Side-chain edits in a minibinder against a MarR family transcriptional regulator

The target was a MarR family transcriptional regulator from Cytophagales, or possibly one domain of it, with the sequence: MTEQEFTILDELYFLTSYQDLSEAVGLEEAALLNSLKSLLEKKWIRCYKEADQELPYEDTDLEKDYARYYYLASKEGLLKHNQQ

The starting design was a minibinder of 69 residues: QVSLVEKIQIKIYQNHKEGKKSAEEIIEEIKRIIGKAAEFWWNEEDEEEFREDIEAFEPIIEKFLKRLQ

Backbone model:
Amino acid sequence: MTEQEFTILDELYFLTSYQDLSEAVGLEEAALLNSLKSLLEKKWIRCYKEADQELPYEDTDLEKDYARYYYLASKEGLLKHNQQ
Amino acid sequence: QVSLVEKIQIKIYQNHKEGKKSAEEIIEEIKRIIGKAAEFWWNEEDEEEFREDIEAFEPIIEKFLKRLQ
């Protein structure tokens, strides 16, 4: 787990918009997007179009729509975060 | 794929953010969820899954309580 991934997971205990996440972690946009891709691939976070509409990673278009999504740490992500 | 923990994270936080439930009501709901996870473990005989759920829930409660301060 990278330091950036840890910081992001720490902000995703509850469903969080991209804008709120970006403001909380203070990462450059490219670094945040790359970290979100990595976290999604690892299944440590989940992506939501709306609060009740999760998008599997395969159905996302992160390059285009990442700022329209909401994010949430998964159970696996929280367990990994707690081990740090 | 989506765990009970994750579904409950969304439901509880949204209810609080939308002003539908007080912080006290949300804490009581978290306690009910923990009790439900213990009941599920009893019925499913999966002690490891129950321990994982408790481990995941404790930091969620801590984070929520911090936001109330």
């Amino acid at each position: 787990m990278t330091e950036q991934e840890f910081t992001i997971l720490d902000e995703l205990y509850f469903l969080t918009s991209y804008q709120d996440l970006s403001e909380a972690v203070g990462l450059e946009e490219a670094a945040l997007l790359n970290s979100l891709k990595s976290l999604l691939e690892k299944k440590w976070i989940r992506c939501y179009k709306e609060a009740d509409q999760e998008l599997p990673y395969e159905d996302t278009d992160l390059e285009k729509d990442y700022a329209r999504y909401y994010y949430l740490a998964s159970k696996e992500g929280l367990l990994k975060h707690n081990q740090q | 794929q989506v765990s009970l923990v994750e579904k409950i994270q969304i439901k509880i936080y949204q209810n609080h953010k939308e002003g539908k439930k007080s912080a006290e009501e949300i804490i009581e709901e978290i306690k009910r969820i923990i009790g439900k996870a213990a009941e599920f473990w009893w019925n499913e005989e999966d002690e490891e899954e129950f321990r994982e759920d408790i481990e995941a829930f404790e930091p969620i409660i801590e984070k929520f309580l911090k936001r109330l301060q």

The site comprised a target loop (L12, Y13, F14 and L15), strand residues including R46, Y48, L72 and A73, and the helical residues D10, E11, K75, L78, L79 and N82. It thus mixed aromatic and aliphatic surface with charges of both signs. The binder faced it mainly through helices 1 and 3. Structures and outcomes alike were computed rather than measured, so every effect on binding should be read as a prediction. Each mutant was made from, and compared with, the best design up to that point, termed the parent.

(1) The edit Y13T, in binder helix 1, scored above the starting design. The tyrosine had rested against target F14, whereas threonine contacted target L15 and hydrogen-bonded to its backbone. Binder I12 now met F14, while binder E55 lost a backbone hydrogen bond to target N82. A short hydroxyl-bearing side chain probably suited the edge of the target loop better than a bulky ring. This mutant became the parent.

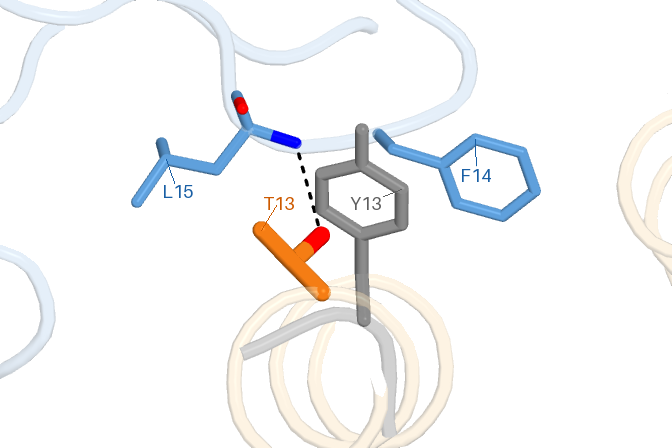
Binder edit Y13T, with the old side chain in gray, the new one in orange, and target F14 and L15 in blue. The close-ups each come from a single predicted structure, whose polar contacts are dashed; only those that persist from model to model count as bonds in the text.

(2) Combining Q9I in helix 1 with E55L in helix 3 made the modelled interaction much weaker, and neither edit was kept. In the parent, Q9 hydrogen-bonded to the backbone of target Y13 and A73 and lay against L72, while E55 touched target L79. The mutant could not be placed reliably on the target. An isoleucine side chain cannot form the hydrogen bonds of an amide, which was a plausible cause, although this mutant did not separate the two edits.

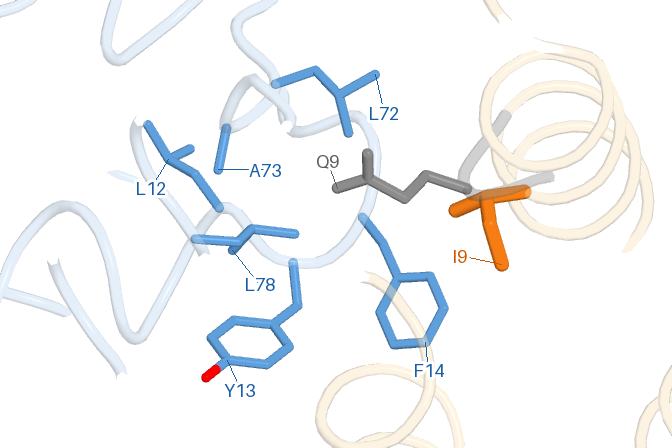
Binder edit Q9I among target L12, Y13, F14, L72, A73 and L78.

(3) With F64M in helix 3, the modelled interface deteriorated. Phenylalanine had only grazed target F14, and methionine contacted both Y13 and F14 of the target. Elsewhere, binder F57 reached target K75 and L79, and binder I60 also reached L79. However, binder V5 lost K75, and binder E52 lost its salt bridge to K75 and its contact with L79. The binder seemed to have settled into a less favorable arrangement despite the added local packing, and F64 was retained.

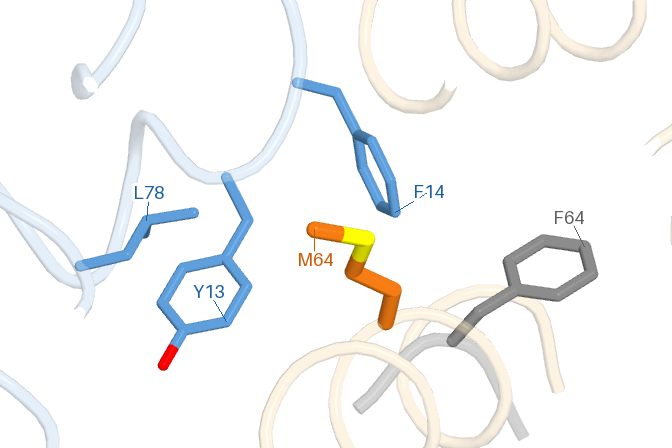
Binder edit F64M, with the two designs superimposed, beside target Y13, F14 and L78.

(4) The helix 1 mutant Q9N scored far below the parent and was discarded. No dependable model of its complex emerged. Asparagine keeps the amide of glutamine but is one methylene shorter, so it probably could not span the distance to the backbone of target Y13 and A73. Since this edit was made alone, it suggested that position 9 depended on reach as well as polarity.

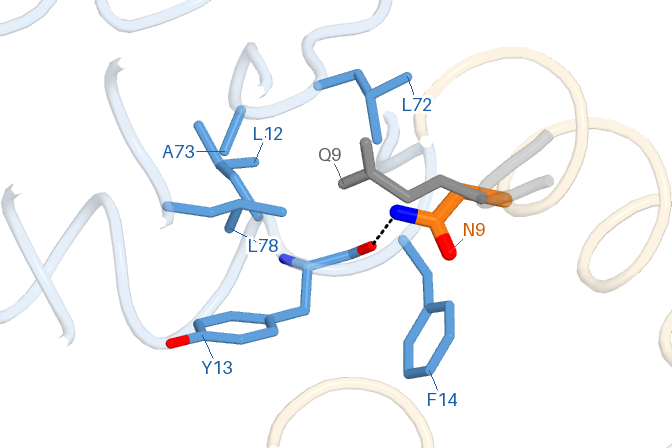
Binder edit Q9N, shown with target L12, Y13, F14, L72, A73 and L78.

(5) Introducing I10W into helix 1 weakened the modelled interaction. Isoleucine had sat against Y48 and L72 on the target strands, whereas the position of the mutant on the target was uncertain. Tryptophan is also hydrophobic, but its large, rigid indole may have been too bulky for this surface. The parent kept I10.

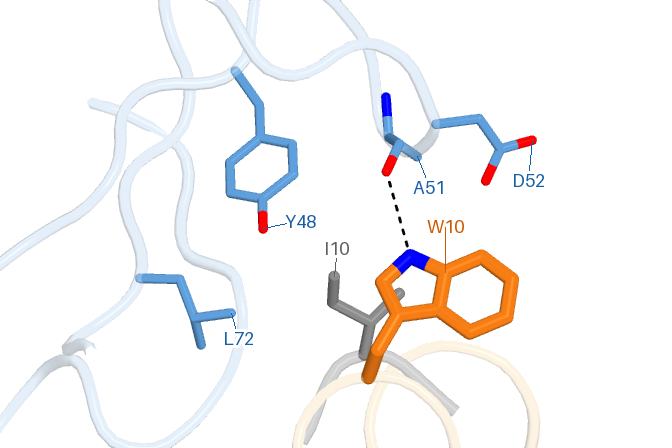
Binder edit I10W near target Y48, A51, D52 and L72.

(6) Together, I12M in helix 1 and E52Q in helix 3 left the modelled interaction about as strong as before. Methionine touched target F14 as isoleucine had, and binder I10 gained a contact with target L15. Glutamine stayed against target L79 but, being uncharged, gave up the salt bridge to K75. That bridge appeared dispensable, unless the other changes compensated for its loss. The mutant was not carried forward.

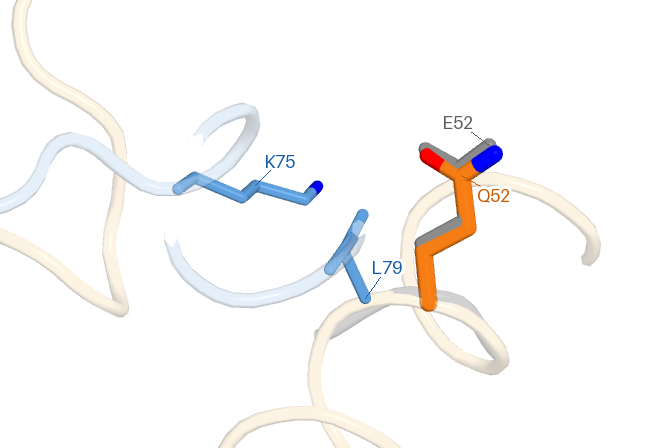
Binder edit E52Q beside target K75 and L79.

(7) E55M, in helix 3, scored about level with the parent and was not adopted. The contact between glutamate and target L79 disappeared, and the backbone of the new residue hydrogen-bonded to target N82. Such a bond does not require methionine, and the starting design had made it with glutamate. The side chain at this position therefore seemed to matter little.

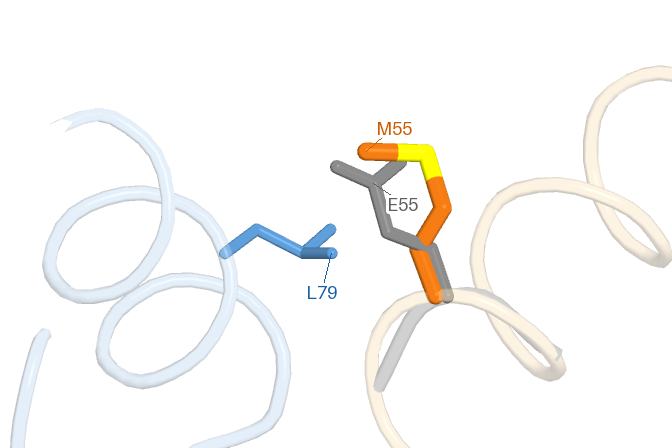
Binder edit E55M next to target L79.

(8) When E6R and I12V were both made in helix 1, the modelled interface deteriorated sharply. E6 had formed a salt bridge with target R46, contacted S74 and hydrogen-bonded to the backbone of K75, while I12 had lain against target F14. The mutant had no well-defined binding mode. A long, positive arginine may have been repelled near target R46 and K75, and valine may have covered F14 less well, but the two effects could not be distinguished. Both edits were dropped.

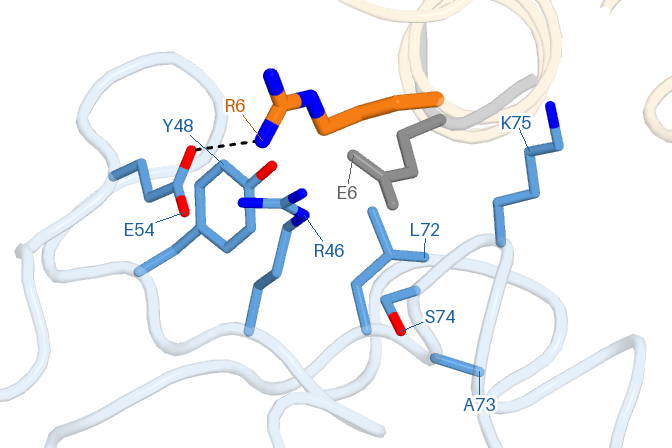
Binder edit E6R among target R46, Y48, E54, L72, A73, S74 and K75.

(9) Pairing E52Q with P59I, both in helix 3, strengthened the modelled interaction. Q52 again kept target L79 and lost the salt bridge to K75. I59 preserved the proline's contacts with target Y13 and N82 and added L78. Further along the helix, binder K63 packed against target D10 and binder R67 formed a salt bridge with target E11, although binder S3 and I60 lost touch with target K75 and Y13, respectively. Isoleucine offers more hydrophobic surface than proline and restores a helical backbone NH, which may have helped, but P59I was never tested alone. Both edits passed into the new parent.

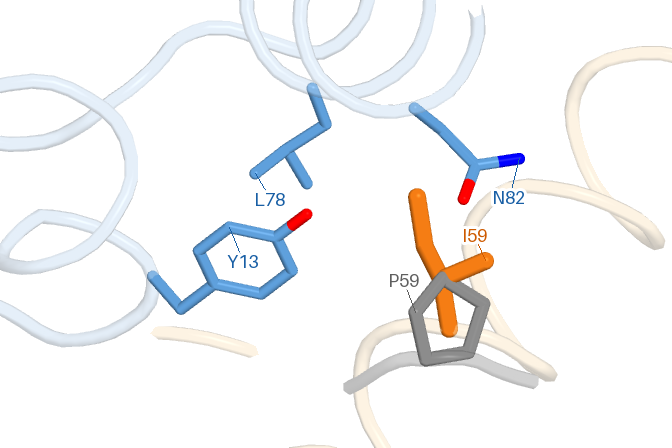
Binder edit P59I with target Y13, L78 and N82.

(10) The helix 1 edit E6M made no appreciable difference to the modelled interface and was not kept. Methionine still lay against target R46, but the salt bridge, the contact with target S74 and the hydrogen bond to the K75 backbone were gone. These interactions apparently gave little net benefit over simple packing. Loss of the negative charge alone was thus an unlikely explanation for mutant 8.

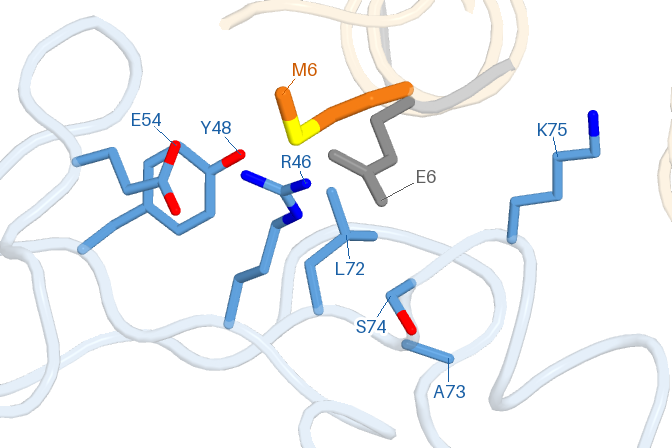
Binder edit E6M, shown with target R46, Y48, E54, L72, A73, S74 and K75.

(11) After I60N in helix 3, the modelled interaction became far weaker. Isoleucine had contacted both F14 in the target loop and L78 in a target helix, and with asparagine no convincing complex was predicted. The two side chains are similar in size, so the likely cost lay in setting a polar amide against nonpolar surface. I60 remained in the parent.

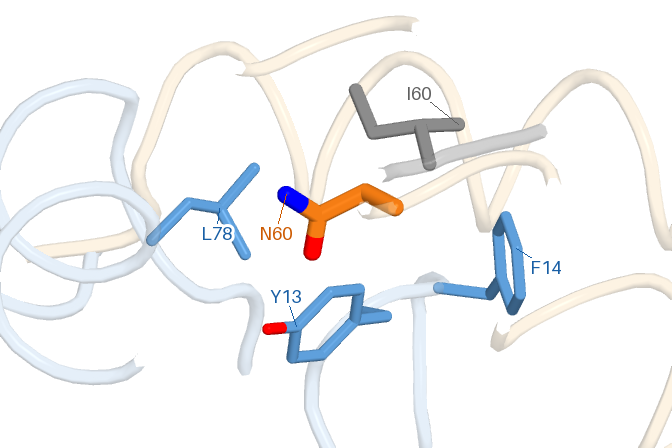
Binder edit I60N, with the two designs superimposed, beside target Y13, F14 and L78.

(12) V2I, in the binder's N-terminal loop, scored roughly the same as the parent. Valine had just brushed target Y48 and E54, and the larger isoleucine made fuller contact with them. The extra packing may have counted for little because chain ends tend to be mobile and exposed. Valine was retained.

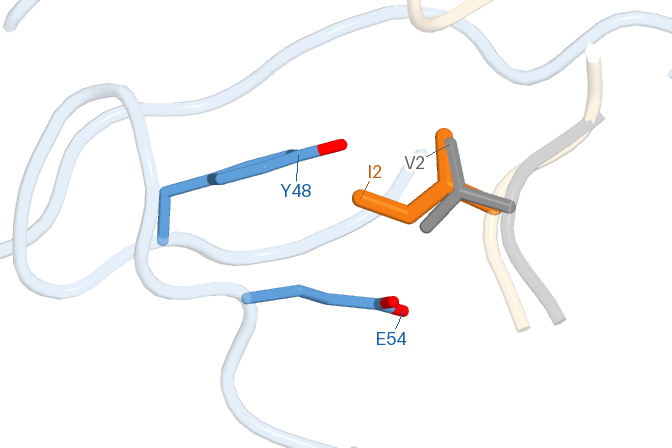
Binder edit V2I near target Y48 and E54.

(13) With H16M in helix 1, the modelled interface improved. Histidine had made no consistent contact with the target, whereas methionine reached target F14, although binder I10 lost its contact with target L72. The flexible, nonpolar side chain probably helped to bury an aromatic ring already bordered by binder I12 and I60. This mutant replaced the parent.

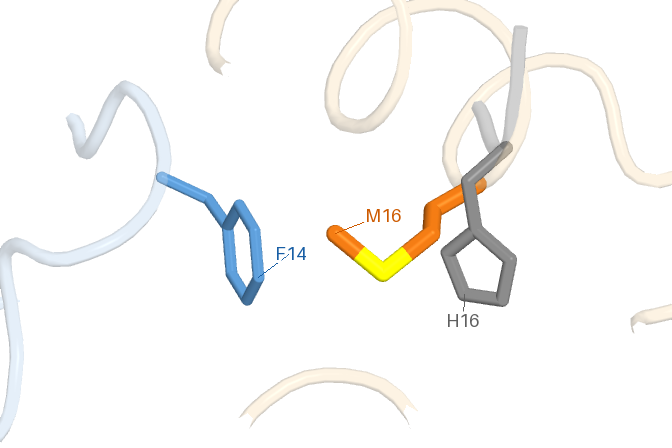
Binder edit H16M next to target F14.

(14) T13S, also in helix 1, left the modelled interaction essentially unchanged. Like threonine, serine touched target L15 and hydrogen-bonded to its backbone, and binder I10 regained target L72. The small size and hydroxyl common to both residues seemed to matter more than the methyl group of threonine. The parent kept T13.

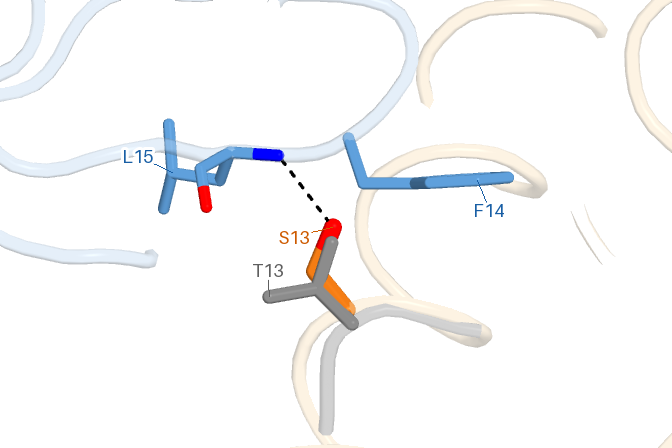
Binder edit T13S beside target F14 and L15.

(15) The helix 3 double mutant carrying I60M and F64R scored far below the parent and was set aside. Both original residues had contacted target F14, with I60 also meeting L78, and the mutant could not be positioned with any certainty. Arginine would bring a charge to this hydrophobic patch, while methionine might fit it less well than the branched isoleucine. Either edit, or both, could have been responsible.

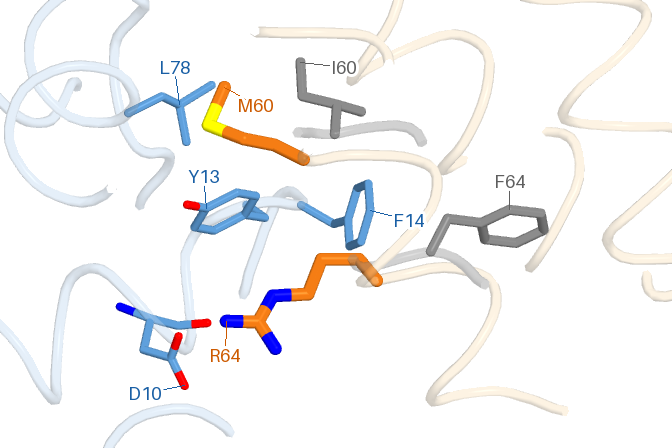
Binder edits I60M and F64R, with the two designs superimposed, near target D10, Y13, F14 and L78.

(16) With E55F in helix 3, the modelled interface neither improved nor deteriorated appreciably. Phenylalanine maintained the contact with target L79 and extended to N82. As with methionine at this position, a more hydrophobic side chain brought no predicted advantage, perhaps because it lay at the rim of the site. The edit was not retained.

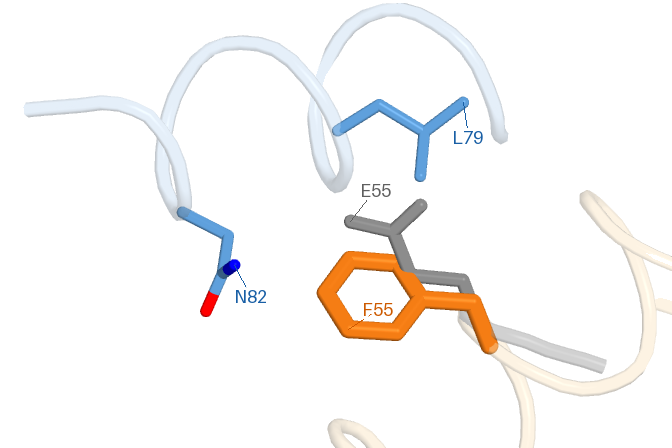
Binder edit E55F with target L79 and N82.

The best design overall was mutant 13, which carried Y13T, H16M, E52Q and P59I. It scored far above the starting design, and its interface was predicted with confidence. Its sequence was: QVSLVEKIQIKITQNMKEGKKSAEEIIEEIKRIIGKAAEFWWNEEDEEEFRQDIEAFEIIIEKFLKRLQ

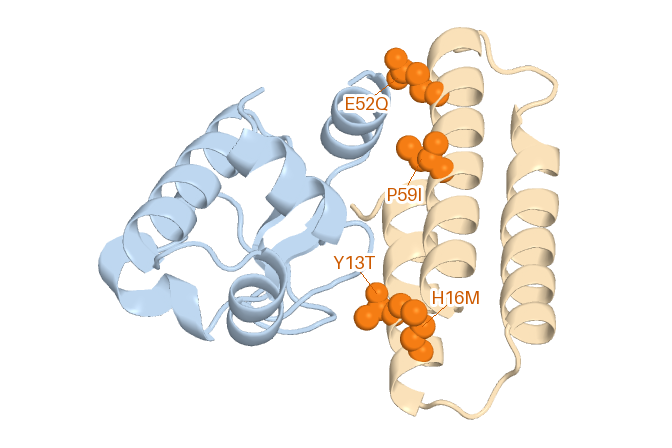
The whole final complex, with the target in pale blue, the binder in pale orange, and side chains that differ from the start as orange spheres.

Taken together, the predictions favored a binder that surrounded target F14 with nonpolar side chains and hydrogen-bonded to the backbone on either side of it. Binder I12, M16, I60 and F64 provided that enclosure, and I59, introduced together with Q52, extended the packing over target Y13, L78 and N82. The backbone bonds called for the full length of glutamine at binder position 9 and for a small hydroxyl residue, threonine or serine, at position 13. Around this core, binder I10 lay against target Y48, and binder D53, K63 and R67 paired with target K75, D10 and E11, respectively, although these charged binder residues were never edited.

The predictions argued against shortening binder Q9, placing a polar residue at position 60, enlarging I10 to tryptophan or exchanging F64 for methionine. Arginine at position 6 or 64 was also suspect, though each was tested only alongside another edit. Binder positions 2 and 55 accepted more hydrophobic side chains without benefit, and position 6 tolerated methionine. In the final model, E6 hydrogen-bonded to target Y48 near the like-charged E54 and no longer paired with R46. Added hydrophobic contact at these outlying positions gained nothing, and the favored designs instead refined the fit around target Y13, F14 and L15.